Substitutions in a nanobody against a DUF4325 domain-containing protein

The starting design is a 121-residue nanobody (VHH) that sits against a largely helical face of its target, a DUF4325 domain-containing protein from Candidatus Nitrosocosmicus sp. SS.

Starting design: QVQLQESGGGLVQAGGSLRLSCAASGRSVSSMPMGWYRQAPGKERELVATILTSGFLFYADSVRGRFTIARDNAKNTVYLQMNSLNPEDTAVYYCNAKVFPGGSIAAEDYWGQGTQVTVSS

Target: MNMSNIPIISIKDSISPHLAIRKSVISFFEKDIIHNPSYQLKIDFSEVKSISHSFANQYLLSKKDVNKEINEINMPSNVAEMISLAQNAIDSPKRTEPIADQEIPTEELKQS

Folding the sequences together gives this model.
């Protein structure tokens, strides 16, 4: 169903093509989400180039805390993968700190 | 369609090592996030390790430093090397692949049938 009057917020324009730090999530939600009068919002991930695990984790925590229906659109696959991973880590009985904020080793078998 | 088949489970003494394999078909392991989950009797399935298409690695705290996930693109297989095993690692281990068909976080999950790992004291 098309809901043409739902506000669309560009996360790239509001933050950066590179979604890296928790503080930028908190600022984004305060500036663009919490005080928006609409109950329903779309967050447009067009032109996002990268996302850290710390950002994805905080994004999900901030989204859970607002009383709004938020739908993500135009999500690049790398962003979708990272957010899905962050959600799975949150849902795990033994939550973990992410490794992504450290150097990521090349997998041993990745180099053929 | 993605099909996953685990192997390499078994009985091992505490302190020992095992390597689990997950052979994939239908899609390249380099084109989708691959992961390992485990489920002990009476407990919920928990995430153990993930490798994203980018090569980003994630490990649960309980296995960090002891387990290593890796993929072999030529064999279309993902491995979980498990070292320094203890009885609390006893569980059925499941291989997982995620495919994202749209521009959203909704994923299609594909699971293997699981392989039993039993660590005796």
């Amino acid at each position: 169903m098309n809901m043409s009057n739902i506000p669309i917020i560009s996360i790239k324009d509001s933050i950066s093509p590179h979604l890296a730090i928790r503080k930028s999530v908190i600022s984004f939600f305060e500036k663009d989400i919490i005080h928006n009068p609409s109950y329903q919002l779309k967050i447009d991930f067009s032109e996002v180039k990268s996302i850290s695990h710390s950002f994805a984790n905080q994004y999900l925590l901030s989204k859970k805390d607002v009383n709004k229906e938020i739908n993500e659109i135009n999500m690049p696959s790398n962003v979708a993968e990272m957010i899905s991973l962050a959600q799975n880590a949150i849902d795990s009985p033994k939550r973990t700190e992410p490794i992504a904020d450290q150097e990521i080793p090349t997998e041993e078998l990745k180099q053929s | 369609q993605v099909q996953l088949q685990e192997s390499g489970g078994g009985l091992v003494q505490a302190g020992g090592s095992l390597r689990l394999s997950c052979a994939a078909s239908g899609r390249s392991v380099s084109s989708m996030p691959m992961g390992w989950y485990r489920q002990a009797p009476g407990k919920e399935r928990e995430l153990v390790a993930t490798i994203l298409t980018s090569g980003f690695l994630f490990y649960a705290d309980s296995v960090r430093g002891r387990f290593t996930i890796a993929r072999d693109n030529a064999k279309n297989t993902v491995y979980l090397q498990m070292n320094s095993l203890n009885p609390e690692d006893t569980a059925v281990y499941y291989c997982n692949a995620k495919v994202f068909p749209g521009g959203s976080i909704a994923a299609e999950d594909y699971w293997g049938q699981g392989t039993q790992v039993t660590v005796s004291s």

Numbering runs sequentially along each chain, following no antibody scheme. Every verdict on binding is computed from predicted structures, and nothing is measured.

The binder's CDR2 gathers Thr50, Leu52, Phe56 and Phe58 around target Leu85, while its Thr53 hydrogen-bonds to target Glu81. Framework Tyr37 bonds to target Asn88, and CDR3 meets the target between Asn74 and Ser84. This design is the first incumbent, the best so far, and each variant makes its substitutions in the incumbent of the moment.

1. In the binder, Thr50 rests on target Leu85 and Leu57 on target Pro105. What happens with Thr50 to Pro and Leu57 to Asp? Computed binding goes down sharply, and no reliable pose emerges. Proline may disrupt the strand leading into CDR2, and aspartate is a poor partner for a nonpolar ring.

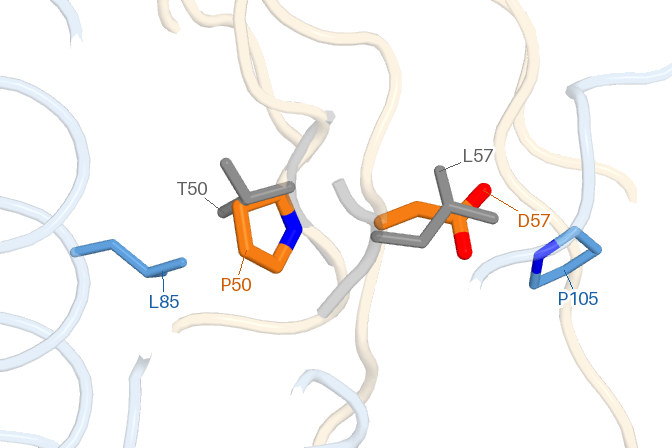
Thr50 to Pro and Leu57 to Asp, laid onto the earlier pose near target Leu85 and Pro105, with old side chains gray, new ones orange and target residues blue. Dashes in these pictures mark polar contacts in a single prediction; the description keeps to bonds found in a majority of the models.

2. Binder Ser54 and Gly55 only graze target Glu81 and Pro105, respectively. How do Ser54 to Lys and Gly55 to Phe fare? The pair is expected to hurt badly, leaving the binder's placement uncertain. Glycine permits turns that other residues resist, so its loss may distort the loop, though the lysine could contribute.

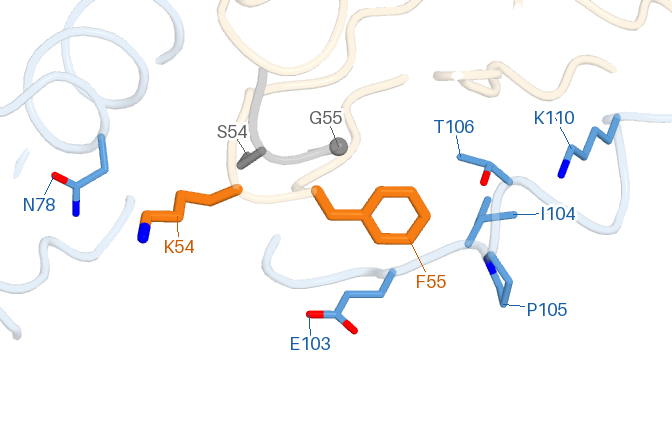
Ser54 to Lys and Gly55 to Phe, with target Asn78, Ile104 and Pro105.

3. Binder Leu57 lies against target Pro105, and binder Ile105 against target Met75 and Ile83. What follows from Leu57 to Tyr and Ile105 to Pro? The modelled interaction gets much weaker. The tyrosine merely brushes target Gln102, Glu103 and Ile104, while the new proline keeps isoleucine's partners. Lost packing at 57 or a constrained CDR3 backbone could be responsible.

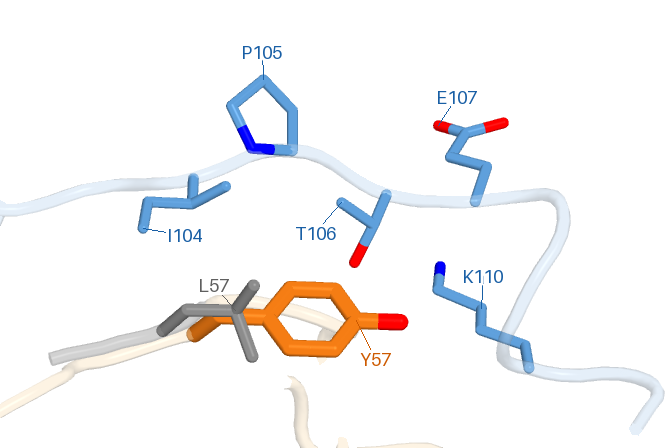
Leu57 to Tyr, with target Ile104, Pro105 and Thr106.

4. Binder Gly55 skims target Pro105, while its neighbour Phe56 touches target His53, Met82, Leu85 and Ile104. What of Gly55 to Tyr with Phe56 to Val? This variant underperforms severely in silico and finds no dependable pose. Valine probably cannot cover the patch that the ring does, and the turn may suffer without glycine.

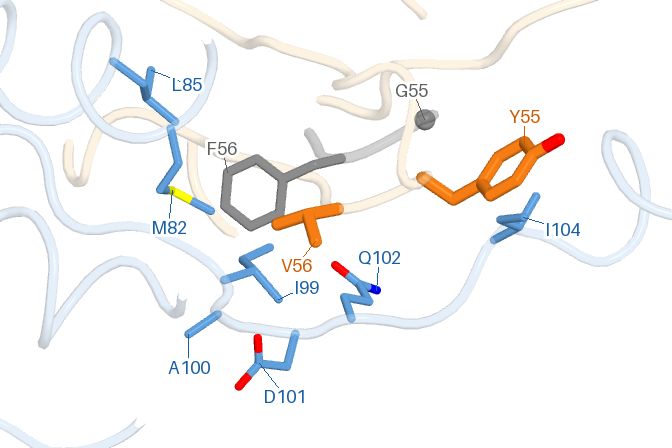
Gly55 to Tyr and Phe56 to Val, with target Met82, Leu85 and Ile104.

5. Target Pro105 meets binder Leu57 and, faintly, binder Gly55. Where do Gly55 to Phe and Leu57 to Ala lead? They are predicted to diminish binding greatly, with no trustworthy placement. Each replacement of Gly55 has come with a steep drop, which suggests that the loop needs glycine, although a second substitution is always present.

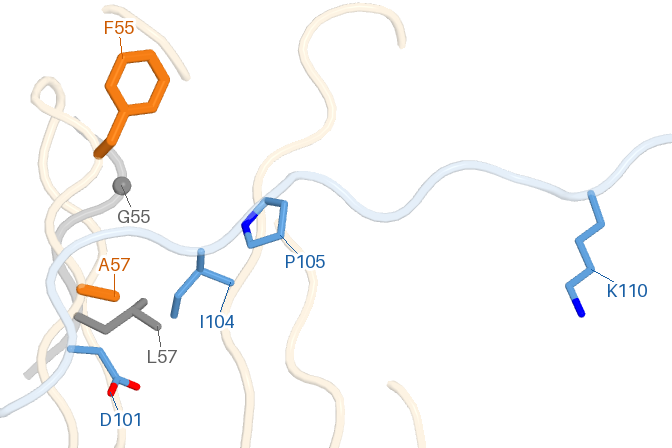
Gly55 to Phe and Leu57 to Ala, with target Asp101, Ile104 and Pro105.

6. Binder Leu52 nestles among target Glu81, Met82 and Leu85, and binder Gly103 bonds backbone to backbone with target Asn74 and Met75. What do Leu52 to Glu and Gly103 to Ser do? Computed binding falls steeply, and the pose becomes uncertain. A plausible cause is the new negative charge, set against hydrophobic side chains and beside the target's own glutamate.

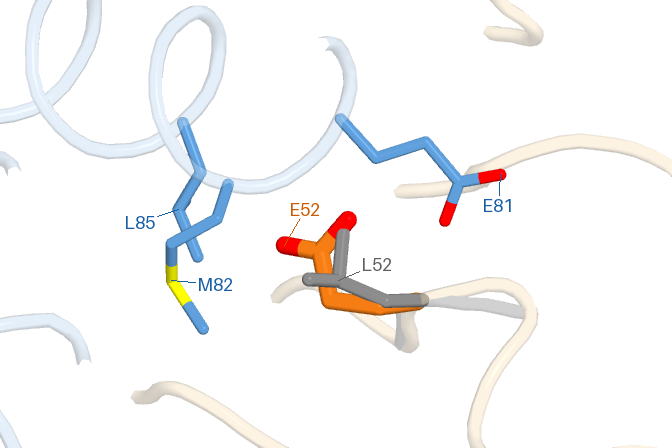
Leu52 to Glu, laid onto the earlier pose beside target Glu81, Met82 and Leu85.

7. Binder Leu52 contacts that same patch, and binder Leu57 contacts target Pro105. How does the interface respond to Leu52 to Phe and Leu57 to Phe? The modelled interaction becomes far weaker, with no convincing arrangement of the chains. Both positions stay hydrophobic, so shape may matter: a rigid ring might not fit where leucine does.

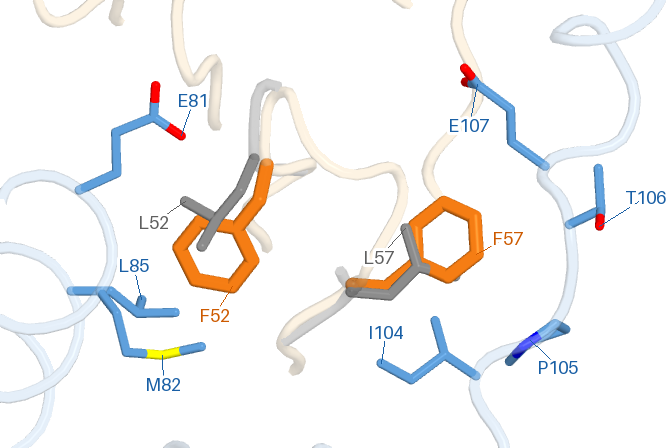
Leu52 to Phe and Leu57 to Phe, laid onto the earlier pose near target Met82, Leu85 and Pro105.

8. Binder Ile51 has no consistent target contact, while binder Gly103 pairs with the backbone of target Asn74 and Met75. What comes of Ile51 to Lys and Gly103 to Ser? Computed binding is essentially unchanged, and the incumbent stays. Lys51 finds no steady partner either, and Ser103 leans on target Asn74 and keeps the backbone bond to Met75. Serine seems tolerated, which points to Leu52 to Glu as the trouble in variant 6.

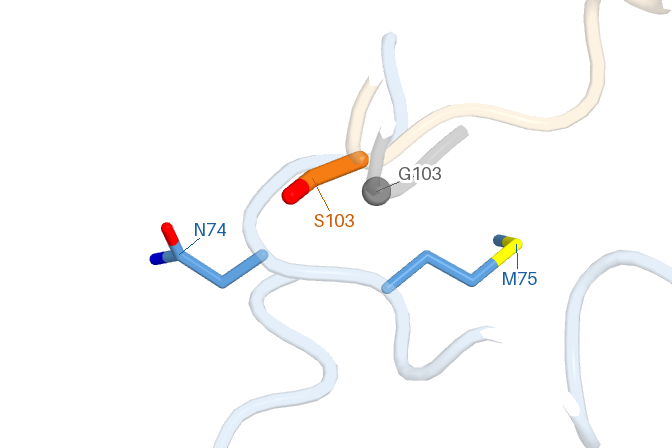
Gly103 to Ser, with target Asn74 and Met75.

9. Binder Phe58 covers target His53, Leu85 and Ala89, and binder Phe100 covers target Ala80, Glu81 and Ser84. What is the effect of Phe58 to Arg and Phe100 to Gly? Together they are expected to hurt a great deal, and no credible pose remains. Removing both rings probably strips away much of the packing along the helix.

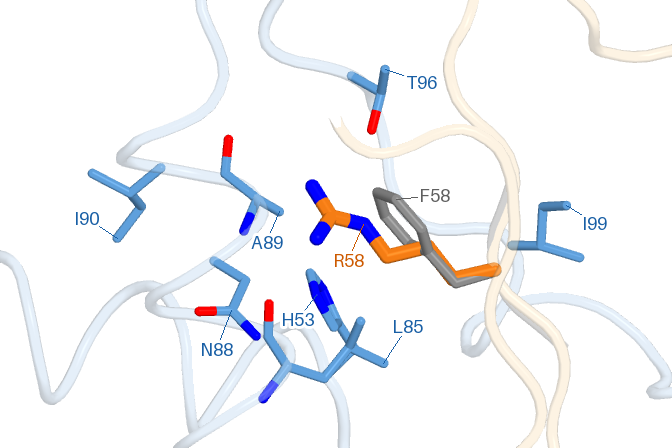
Phe58 to Arg, laid onto the earlier pose near target His53, Leu85 and Ala89.

10. Binder Ile51 lacks a regular target partner, and binder Tyr59 just reaches target Ile99. How will Ile51 to Val and Tyr59 to Pro turn out? The variant underperforms heavily in silico, its placement unresolved. Direct contacts explain little here. Since position 51 accepted lysine, the likelier cause is proline disturbing the strand that carries binder Phe58.

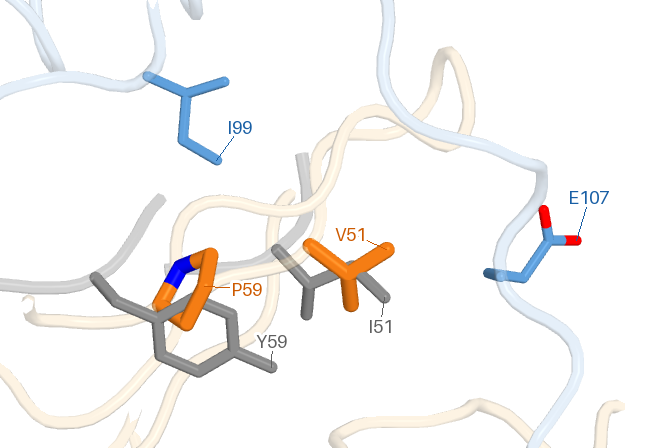
Ile51 to Val and Tyr59 to Pro, with target Ile99 and Glu107.

11. Return to binder Phe58, on target His53, Leu85 and Ala89, and binder Phe100, on target Ala80, Glu81 and Ser84. What about Phe58 to His and Phe100 to Met? Computed binding goes down. Met100 keeps the same partners, but His58 retains only target Leu85. The pose shifts, separating binder Glu46, Leu47 and Phe56 from target Pro93, Asn88 and His53, respectively. The smaller, more polar ring may be the cause, though methionine cannot be cleared.

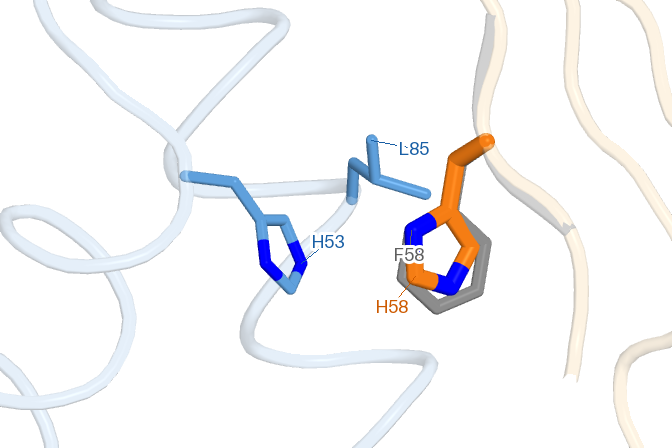
Phe58 to His near target His53 and Leu85, with the old binder laid onto the new pose.

12. Binder Gly103 bonds to the backbone of target Asn74 and Met75, and binder Ile105 sits on target Met75 and Ile83. What do Gly103 to Asp and Ile105 to Leu bring? They are predicted to boost binding, and both pass into a new incumbent. Asp103 preserves the backbone bonds and adds packing against target Asn74, while Leu105 also reaches target Ala80. Either could make CDR3 fit more closely.

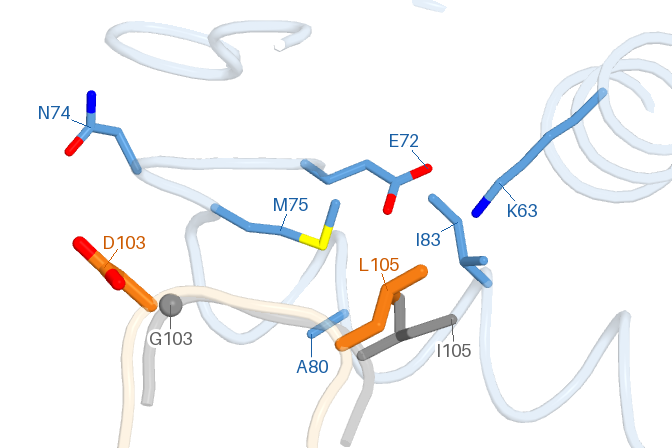
Gly103 to Asp and Ile105 to Leu, with target Asn74, Met75, Ala80 and Ile83.

13. Binder Phe56 now rests on target Met82 and Leu85, and binder Lys98 hardly meets target Ser84 and Asn88. Which way do Phe56 to Tyr and Lys98 to Gln move things? The modelled interaction gets stronger, making this variant the incumbent. In a shifted pose, Tyr56 adds target Ile104 to its contacts, and Gln98 hydrogen-bonds to target Ser84. A neutral amide may suit that polar spot better than a charge, while tyrosine preserves aromatic packing.

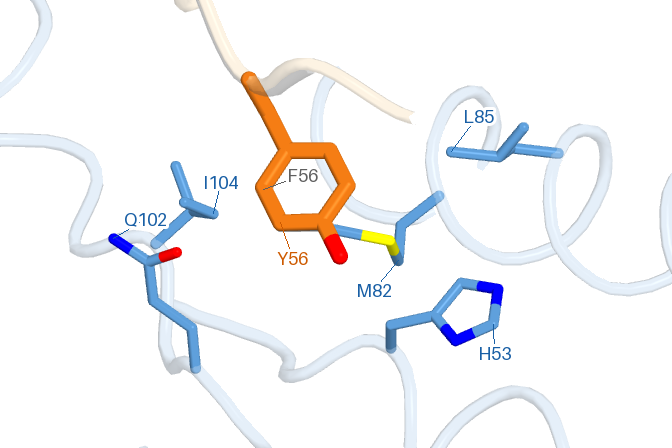
Phe56 to Tyr near target Met82, Leu85 and Ile104, with the old binder laid onto the new pose.

14. Binder Pro33 presses on target Glu81, while binder Asp103 now touches target Asn74 and bonds to the backbone of Met75. What results from Pro33 to Gly and Asp103 to Trp? The pair is expected to hurt, and neither is kept. Gly33 makes a backbone hydrogen bond to target Glu81. Trp103 lies along target Asn74, Met75 and Pro76, with backbone bonds to Asn74 and Met75. These contacts do not explain the decline; perhaps glycine loosens CDR1.

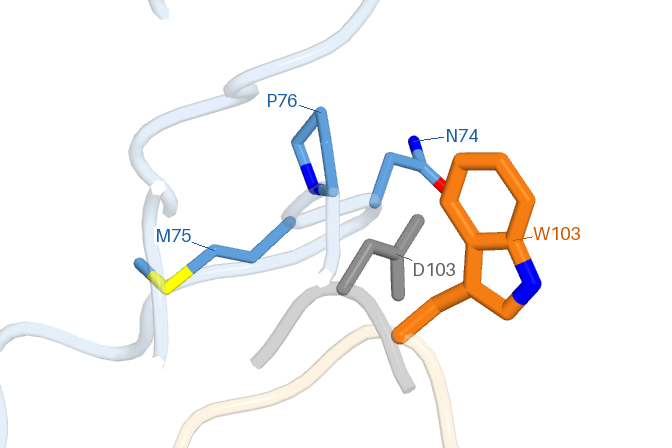
Asp103 to Trp, with target Asn74, Met75 and Pro76.

15. Binder Ser54 lightly brushes target Glu81 and Leu109, and binder Leu105 contacts target Met75, Ala80 and Ile83. How do Ser54 to Tyr and Leu105 to Tyr compare? The variant outperforms the incumbent in silico and replaces it. Tyr54 lies against target Asn78 and bonds to its backbone. Tyr105 keeps leucine's partners, adds target Leu60 and Glu72, and hydrogen-bonds to target Lys63. As the pose shifts, binder Asp103 gains packing on target Ile73 and a bond to the Asn74 backbone, while binder Tyr56 leaves target Ile104. Both tyrosines plausibly suit sites that offer packing beside a polar partner.

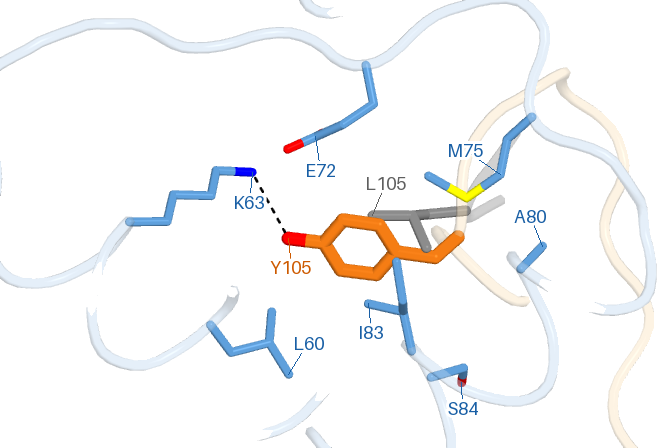
Leu105 to Tyr, with target Leu60, Lys63, Glu72, Met75 and Ile83.

16. Binder Leu52 still sits among target Glu81, Met82 and Leu85, and binder Gln98 bonds to target Ser84. What happens with Leu52 to Phe and Gln98 to Ile? Computed binding drops sharply, no reliable pose is found, and the incumbent stands. Isoleucine's side chain cannot hydrogen-bond, and phenylalanine may crowd the helix, as suspected in variant 7.

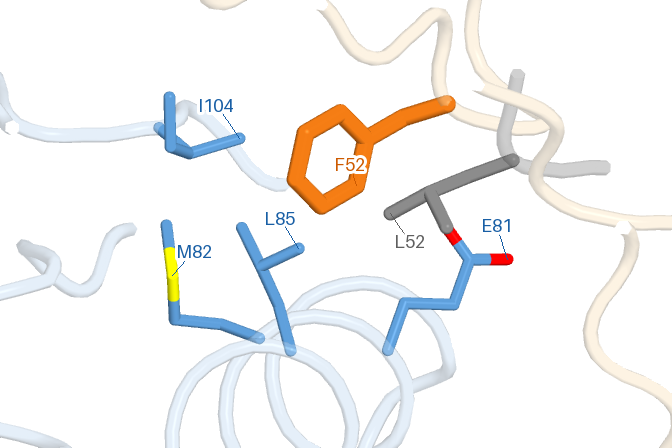
Leu52 to Phe, with target Glu81, Met82, Leu85 and Ile104.

The best design overall is variant 15, which differs from the start by Ser54 to Tyr, Phe56 to Tyr, Lys98 to Gln, Gly103 to Asp and Ile105 to Tyr. It far outperforms the starting design in silico, and its interface is predicted with confidence.

Final design: QVQLQESGGGLVQAGGSLRLSCAASGRSVSSMPMGWYRQAPGKERELVATILTYGYLFYADSVRGRFTIARDNAKNTVYLQMNSLNPEDTAVYYCNAQVFPGDSYAAEDYWGQGTQVTVSS

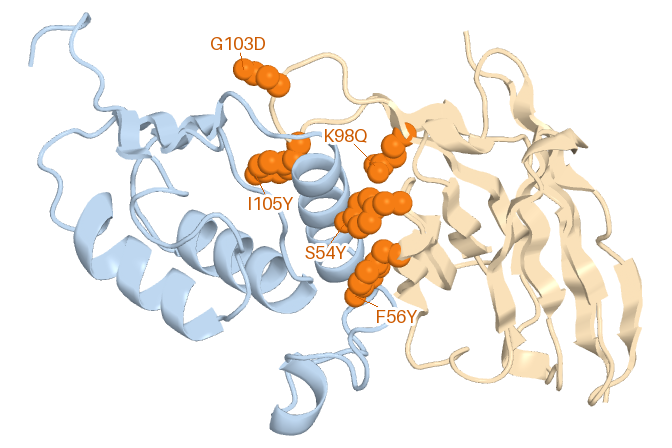
The whole final complex, with the target pale blue, the binder pale orange and side chains that differ from the start as orange spheres.

What, then, does this target want? The predictions favor hydrophobic cover over target Met82, Leu85 and Ala89, supplied by leucine at binder position 52, an aromatic ring at 56 and phenylalanine at 58, with Phe100 further along the helix. Hydrogen bonds border that cover, from binder Tyr37, Thr53, Tyr54 and Gln98 to target Asn88, Glu81, Asn78 and Ser84, respectively. In CDR3, they favor a residue at 103, such as aspartate, that keeps the backbone pairing with target Asn74 and Met75, and tyrosine at 105 to span the hydrophobic patch and reach target Lys63.

The predictions disfavor charge or a bulky ring at binder position 52, polar replacements at 58, proline at 50, 59 or 105, and the loss of Gly55 or Leu57. Because the substitutions come in pairs, each single-position preference remains an inference.